# Mutating a minibinder against a Planobispora anti-sigma factor antagonist

The target is an anti-sigma factor antagonist from Planobispora, or possibly one domain of it. Its binding site is mostly helical, with a hydrophobic surface bordered by polar and acidic residues.

Target sequence: MNLRFNVRARTDRVVVDVAGEIDTETALDLQDFLLTVVEQRGPRLVVKLSQVTFMDFTGIAALLHVRTATRFRGGDLAIIAPSRPIQLLLRAACVDQVFTLLSSDRGAIPAG

Starting binder, 73 residues in three helices: MEEVLEEFEKLVEELKRINKAMDKAIEEAEKGDDEIDERIRELFREMQEFYERMQRLYRENYFLIRAWRRLRQ

Predicted structure:
């Protein structure tokens, strides 16, 4: 509904900018879109959350599902620029060390 | 057909309930209760189980559930 995506290709990874609210009503849309990106563009995925204004635990579940798909294909899923409330959500779910968490595009995307 | 939609709605409602319980547990954890960390882990595990059931039902019944969700908007 208010969830929007922008896909940016990099040398050996894909960055997806996500905007809007990630909740029970939109988590499947997030999952479907990201899985399609993994299938079409490859398994090294970076999800930028800087424009995400709200996320609940279904959002984390969707991202974990996508991460499993990336790792099955030999890649990984990194999260960049989560807001402070989302950072706290990830820590509360004990998944802050499961995802590669980066603070910005310049420092978040490995030099490449 | 209607049974699939009822199950999907039940799963969505359970996920909302778990999210609410998780918000409360996080609020209590900010007050320094160490046992809340274990409760948060249990709630997250339960949420993952319901989410996997919901996403599997959605994938198996994509067009029906997608049409249903559009009608709710």
């Amino acid at each position: 509904m208010n969830l929007r995506f922008n896909v940016r290709a990099r040398t050996d990874r894909v960055v997806v900018d996500v905007a809007g609210e990630i909740d029970t009503e939109t988590a499947l849309d997030l999952q479907d879109f990201l899985l399609t990106v993994v299938e079409q563009r490859g398994p090294r995925l970076v999800v930028k959350l800087s424009q995400v204004t709200f996320m609940d635990f279904t959002g984390i579940a969707a991202l974990l599902h996508v991460r499993t798909a990336t790792r099955f294909r030999g890649g990984d899923l990194a999260i960049i620029a989560p807001s402070r409330p989302i950072q706290l959500l990830l820590r509360a779910a004990c998944v802050d060390q499961v995802f590669t968490l980066l603070s910005s595009d310049r420092g978040a995307i490995p030099a490449g | 057909m209607e049974e699939v939609l009822e199950e999907f709605e039940k799963l969505v409602e359970e996920l909302k309930r778990i999210n609410k319980a998780m918000d409360k547990a996080i609020e209590e954890a900010e007050k320094g209760d160490d046992e809340i960390d274990e409760r948060i882990r249990e709630l997250f595990r339960e949420m993952q189980e319901f989410y996997e059931r919901m996403q599997r039902l959605y994938r198996e019944n994509y067009f029906l559930i997608r049409a249903w969700r559009r009608l709710r908007q």

All structures and outcomes here come from a structural model and remain unverified by measurement. Each mutant is built on the incumbent, the best design so far, and every mutation is in the binder.

## 1. Q55R

Q55, on binder helix 2, hydrogen-bonds to target Q31. Under Q55R, predicted affinity goes down, and the starting design stays. The mutant cannot be placed reliably on the target, so disruption of that bond is only a possible cause.

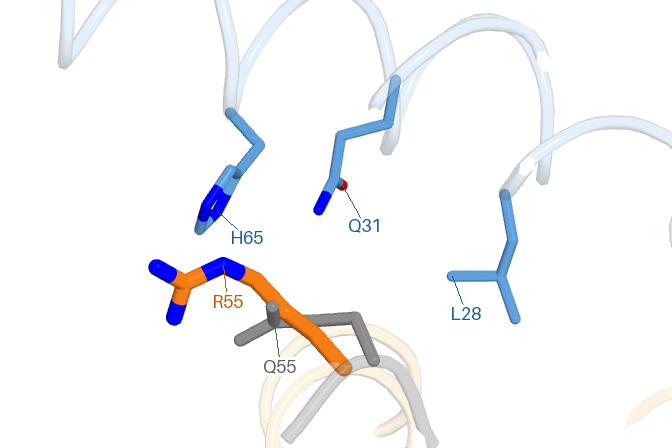
Q55R overlaid on the incumbent's pose, with the old side chain gray, the new one orange, and target L28, Q31 and H65 blue. Throughout, dashed lines are the polar contacts of just the one model drawn; the text follows the consensus of the predictions, so the two can differ.

## 2. R41L

R41, on helix 2, only grazes target C94. Relative to the incumbent, R41L is predicted to bind worse and is dropped. Leucine removes a charge and shortens the side chain, but no dependable complex emerges, and so faint an original contact does not explain the loss.

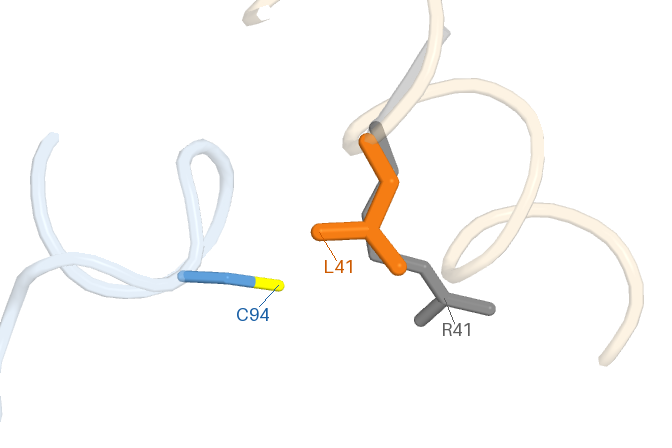
R41L overlaid on the incumbent's pose beside target C94.

## 3. M54F and R69Y

M54, on helix 2, rests against target L28. R69, on helix 3, hydrogen-bonds to the backbone of target E25 and forms a salt bridge with target D29. With M54F and R69Y, the binder's modelled hold loosens, and neither is kept. The binding geometry is uncertain. Tyrosine cannot supply the salt bridge and phenylalanine may crowd L28, so either could be responsible.

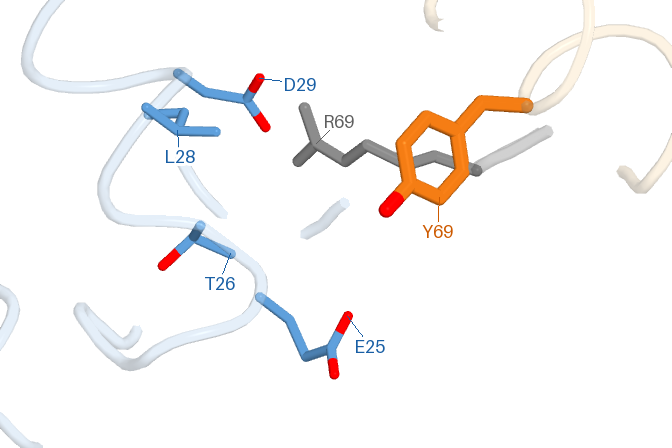
R69Y overlaid on the incumbent's pose near target E25, T26, L28 and D29.

## 4. V12K and I26M

On helix 1, V12 touches target T24, while I26 lies against target F57 and A92. The verdict on V12K with I26M is better predicted binding, and this mutant becomes the incumbent.

K12 keeps the T24 contact and adds a salt bridge to target E25. M26 keeps both its partners and also reaches target L89. Binder K16 gains contact with target T24 and binder N19 bonds to target T58, while binder L15 and M47 lose target T58 and A61, respectively. Charge pairing and methionine's longer reach are both plausible benefits, but their contributions cannot be separated.

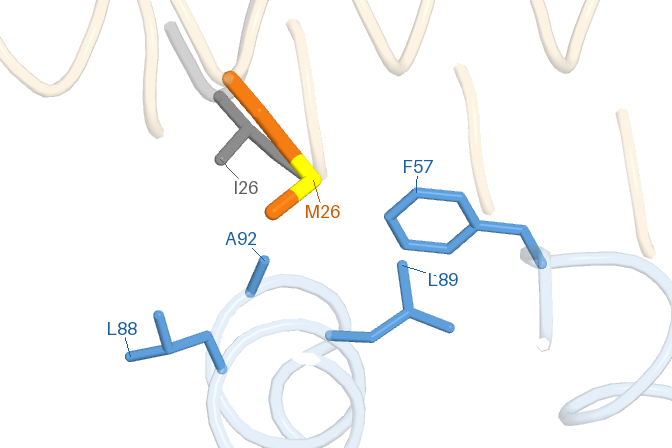
I26M with target F57, L88, L89 and A92.

## 5. A21L

A21, on helix 1, has no lasting contact with the target. Carrying A21L, the design is predicted to be a far stronger binder, and it takes over as incumbent. L21 makes no lasting contact either, so the interface does not explain the gain. Leucine might stabilize the binder's own helical packing.

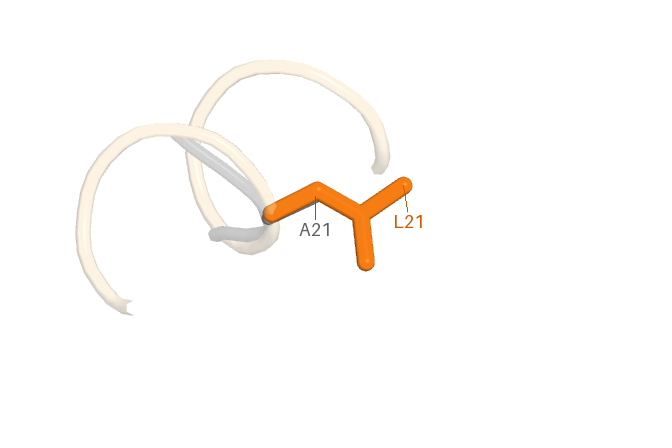
A21L, with no target residue near enough to draw.

## 6. K24E and Q55R

K24, on helix 1, has no regular target partner, while Q55 bonds to target Q31 and leans on target H65. With K24E and Q55R in place, the binder appears in the model to underperform the incumbent, which stays.

R55 touches target L28, Q31 and H65 but lacks the Q31 hydrogen bond, and binder E52 loses its bond to H65. Those losses may be the cause, though the charge reversal at position 24 could contribute.

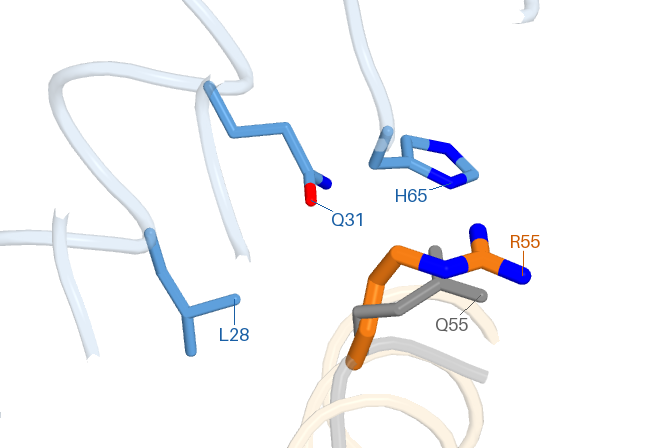
Q55R with target L28, Q31 and H65.

## 7. N19S and Y58H

N19, on helix 1, hydrogen-bonds to target D56, T58 and the backbone of F57. Y58, on helix 2, rests on target L28. Under N19S and Y58H, computed affinity falls sharply, and both are discarded.

H58 still meets L28, but S19 only skims D56 and F57. Binder L15 shifts from target T24 to T58, and binder Y51 loses T58. Serine is probably too short to reproduce asparagine's hydrogen bonds, although this pair alone cannot assign the blame.

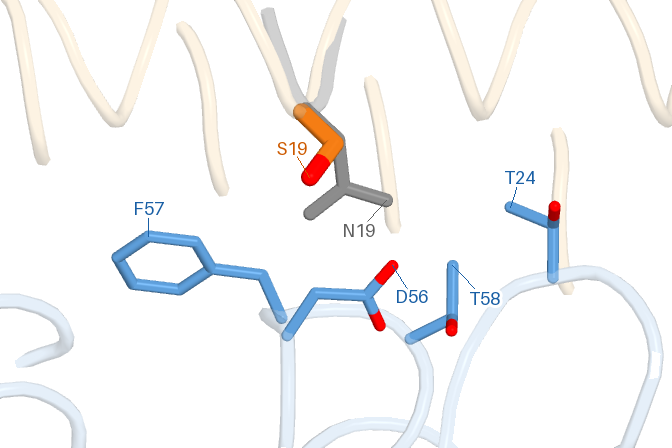
N19S with target T24, D56, F57 and T58.

## 8. Q55R

Q55R now comes alone on the current incumbent, replacing the glutamine that bonds to target Q31 and touches target H65. Relative to that design, the mutant is expected to bind worse and is not kept.

R55 again meets target L28, Q31 and H65, while the Q31 bond and binder E52's bond to H65 disappear. K24E is therefore unnecessary for a decline, and arginine's added contact seems a poor exchange for the hydrogen bonds.

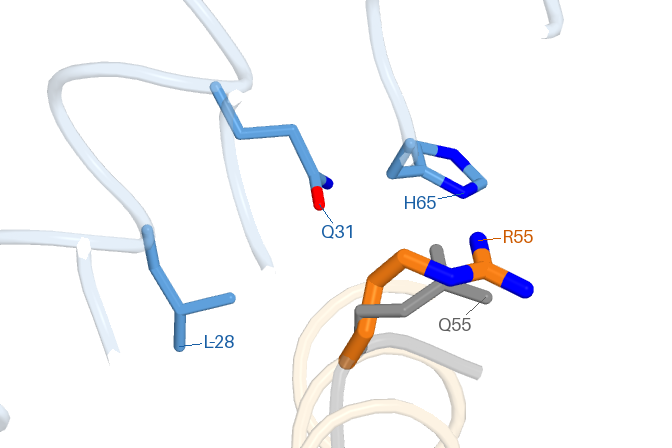
Q55R beside target L28, Q31 and H65.

## 9. Y58H

Y58 lies against target L28. With Y58H, the predicted hold is essentially unchanged, and the incumbent keeps its tyrosine. Histidine preserves the L28 contact, so a smaller ring seems sufficient. This points to N19S as the likely source of the large loss in mutant 7.

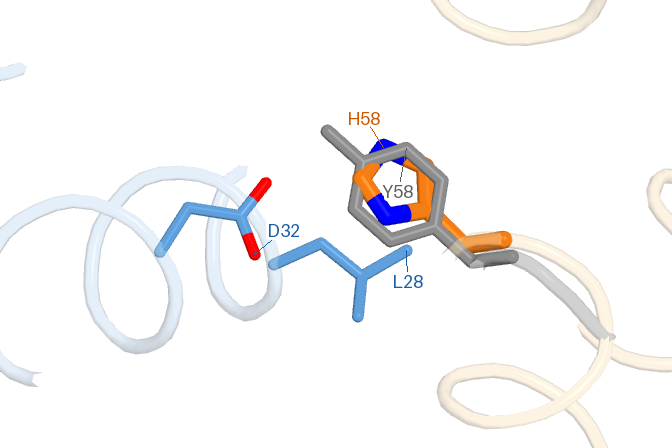
Y58H with target L28 and D32.

## 10. Y51M and Q55N

Y51, on helix 2, sits among target L28, Q31, T58, A61 and A62. Both it and Q55 hydrogen-bond to Q31, and Q55 also touches target H65. The verdict on Y51M with Q55N is much worse predicted binding, so the incumbent stands.

The model settles on no trustworthy arrangement. Methionine lacks tyrosine's ring and hydroxyl, and asparagine is shorter than glutamine, so the pair may undo both the packing and the bonds around Q31.

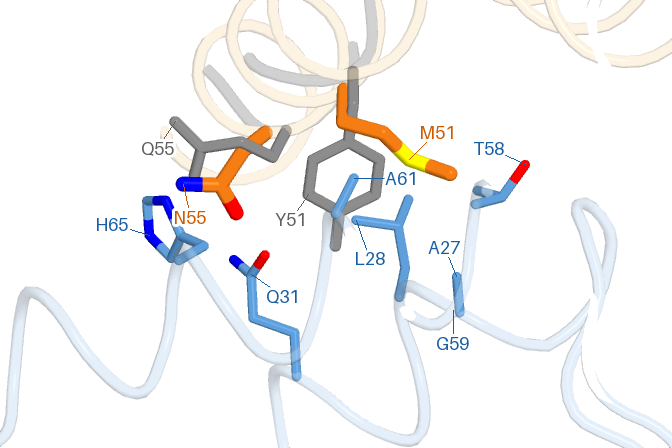
Y51M and Q55N overlaid on the incumbent's pose near target L28, Q31, T58, A61 and H65.

## 11. N19D

N19 bonds to the target stretch from D56 to T58. Carrying N19D, the design is expected to be a far weaker binder and is set aside. Its placement is unreliable, but chemistry suggests a reason. Aspartate has asparagine's size without its hydrogen-bond donor, and it would put a negative charge beside target D56.

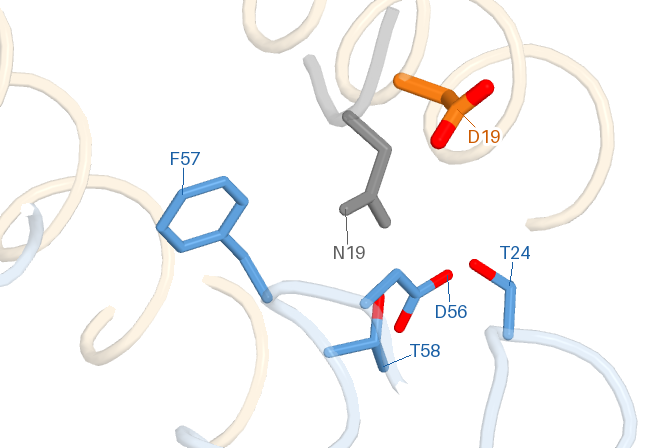
N19D overlaid on the incumbent's pose near target T24, D56, F57 and T58.

## 12. E52G

E52, on helix 2, hydrogen-bonds to target H65. With E52G in place, the binder is predicted to underperform the incumbent, so glutamate stays. G52 hardly reaches H65. The missing bond is a likely cost, and glycine may also destabilize the helix.

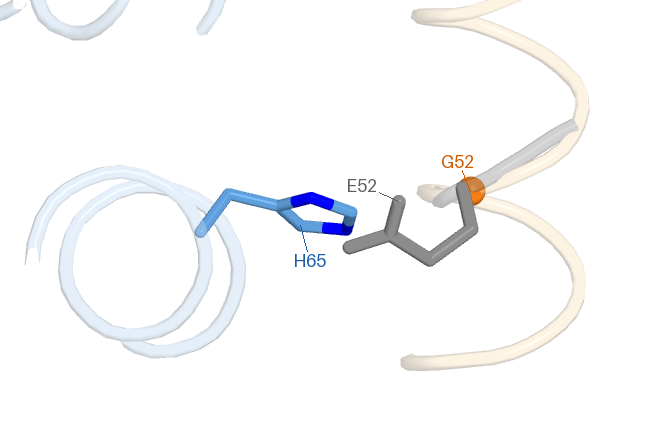
E52G with target H65.

## 13. Y51R and R69Q

Y51 bonds to target Q31 and covers the patch around target A61 and A62, while R69 engages target E25 and D29. Under Y51R and R69Q, predicted affinity drops steeply, and neither goes forward.

No convincing complex is found. Arginine would bring a charge onto a largely nonpolar patch, and glutamine cannot form the D29 salt bridge, so both may do harm.

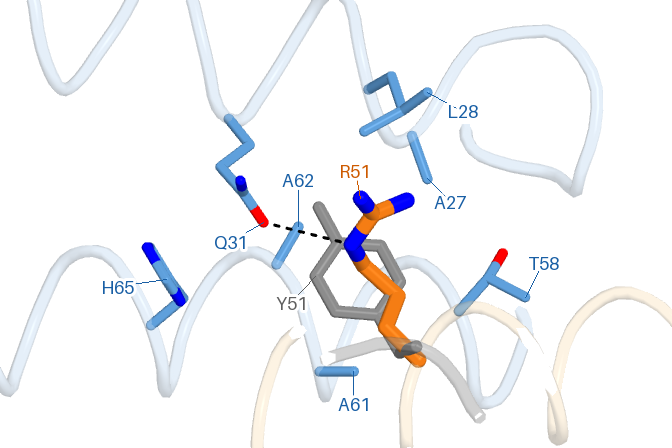
Y51R with target L28, Q31, T58, A61, A62 and H65.

## 14. Q55R and R59E

Q55 meets target Q31 and H65, while R59, a turn further along helix 2, has no persistent target contact. Relative to the incumbent, Q55R with R59E is predicted to bind far worse and is rejected.

The new contacts cannot be read with confidence. The loss exceeds that of Q55R alone, suggesting that R59E adds a penalty, perhaps by making the binder more negative near an acidic site.

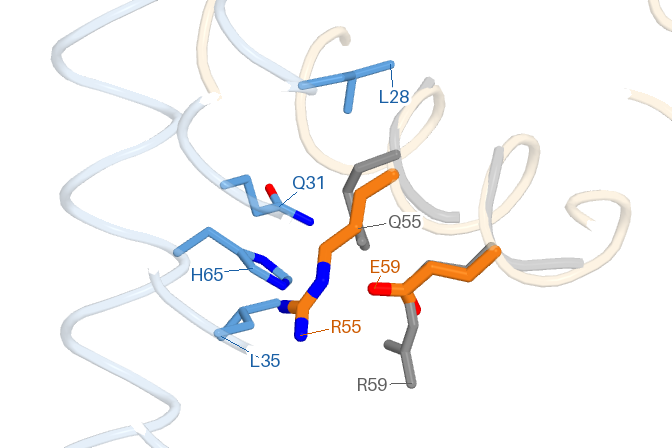
Q55R and R59E overlaid on the incumbent's pose near target L28, Q31, L35 and H65.

## 15. L15M and Q48V

L15, on helix 1, touches target T24, and Q48, on helix 2, brushes target L64. With L15M and Q48V, the modelled hold tightens, and this mutant becomes the incumbent.

M15 keeps T24, and V48 lightly touches target A61 and L64. Binder Y51 loses target L28, and binder Q55 loses its bond to target Q31. These contacts offer no clear explanation. Valine may suit its nonpolar neighbours better than glutamine does, but neither mutation is tested alone.

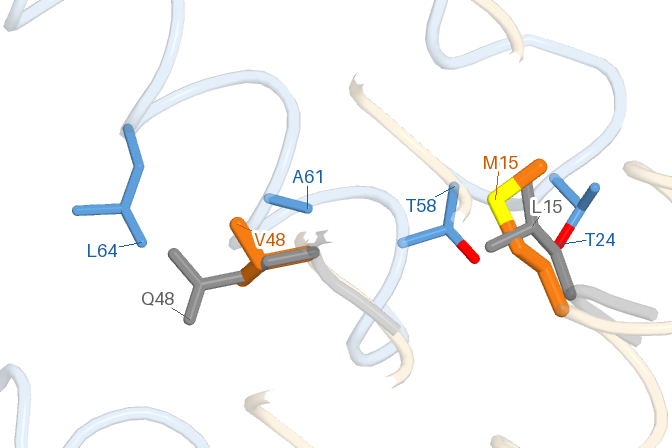
L15M and Q48V with target T24, T58, A61 and L64.

## 16. R69Y and Q73Y

R69 bonds to the backbone of target E25 and pairs with target D29, while the binder's terminal Q73 has no stable target partner. The verdict on R69Y with Q73Y is far worse predicted binding, and the incumbent remains.

Neither tyrosine engages the target consistently. Binder K16 loses its packing against E25, although binder Y51 regains target L28. Losing arginine's bonds is the likeliest cause, consistent with mutants 3 and 13, though R69 is never changed alone.

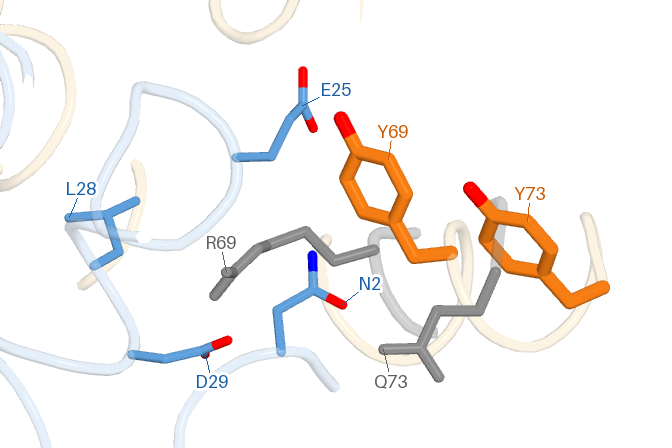
R69Y and Q73Y with target N2, E25, L28 and D29.

## 17. M47V and E52N

M47, on helix 2, lies against target F57 and T58, and E52 bonds to target H65. Carrying M47V and E52N, the design is predicted to be a weaker binder and is dropped.

V47 retains only F57, and N52 scarcely meets H65, while binder Y51 regains target L28. Both replacements are shorter, and either loss of reach could account for the decline.

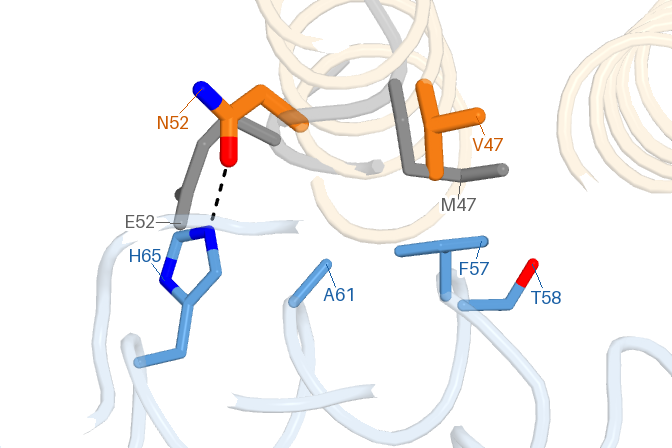
M47V and E52N with target F57, T58, A61 and H65.

## 18. M1D and Q55R

The binder's M1 has no sustained target contact, and Q55 now touches only target H65. With M1D and Q55R in place, the binder appears in the model to roughly match the incumbent, which is retained.

R55 contacts target Q31 and hydrogen-bonds to H65, while binder E52 loses its own H65 bond. Binder Y51 regains target L28, and binder Y58 loses its packing against target D32. Arginine may be tolerated here because Q55 no longer has a Q31 bond to forfeit, or M1D may offset a cost.

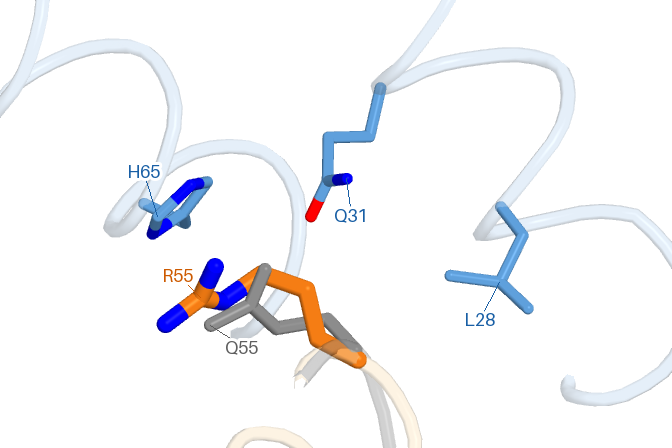
Q55R near target L28, Q31 and H65.

## What this target wants from a binder

The best design is mutant 15, which carries V12K, L15M, A21L, I26M and Q48V. It is predicted to bind far better than the start, and its interface is modelled with confidence.

Final sequence: MEEVLEEFEKLKEEMKRINKLMDKAMEEAEKGDDEIDERIRELFREMVEFYERMQRLYRENYFLIRAWRRLRQ

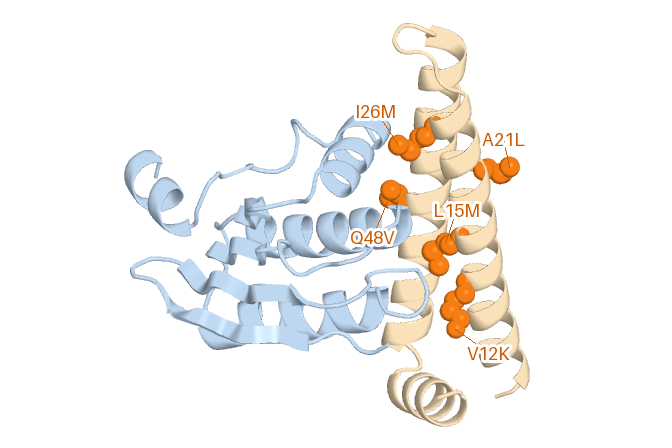
The final complex, with the target pale blue, the binder pale orange, and side chains changed from the start as orange spheres.

The predictions favor a hydrophobic face with well-placed polar groups. Binder M22, M26, F44 and M47 surround target F57, with M26 extending to target L88, L89 and A92. Binder F8, M54 and Y58 cover target L28, and histidine also serves at position 58. Between these patches, the model prefers asparagine at binder position 19 to bond with target D56, F57 and T58, and glutamate at 52 for target H65. Tyrosine at 51 also seems important, on the evidence of paired mutations.

Positive side chains appear to suit the acidic edge, where binder K12 and K16 pair with target E25 and binder R69 with target D29. Leucine at binder position 21 is strongly favored over alanine despite making no lasting target contact.

The predictions argue against serine or aspartate at 19, leucine at 41 and glycine at 52, and less directly against replacing Y51 or R69 or reversing the charge at 59. Arginine at 55 never accompanies a predicted gain, and it appears costly wherever the glutamine it replaces bonds to target Q31.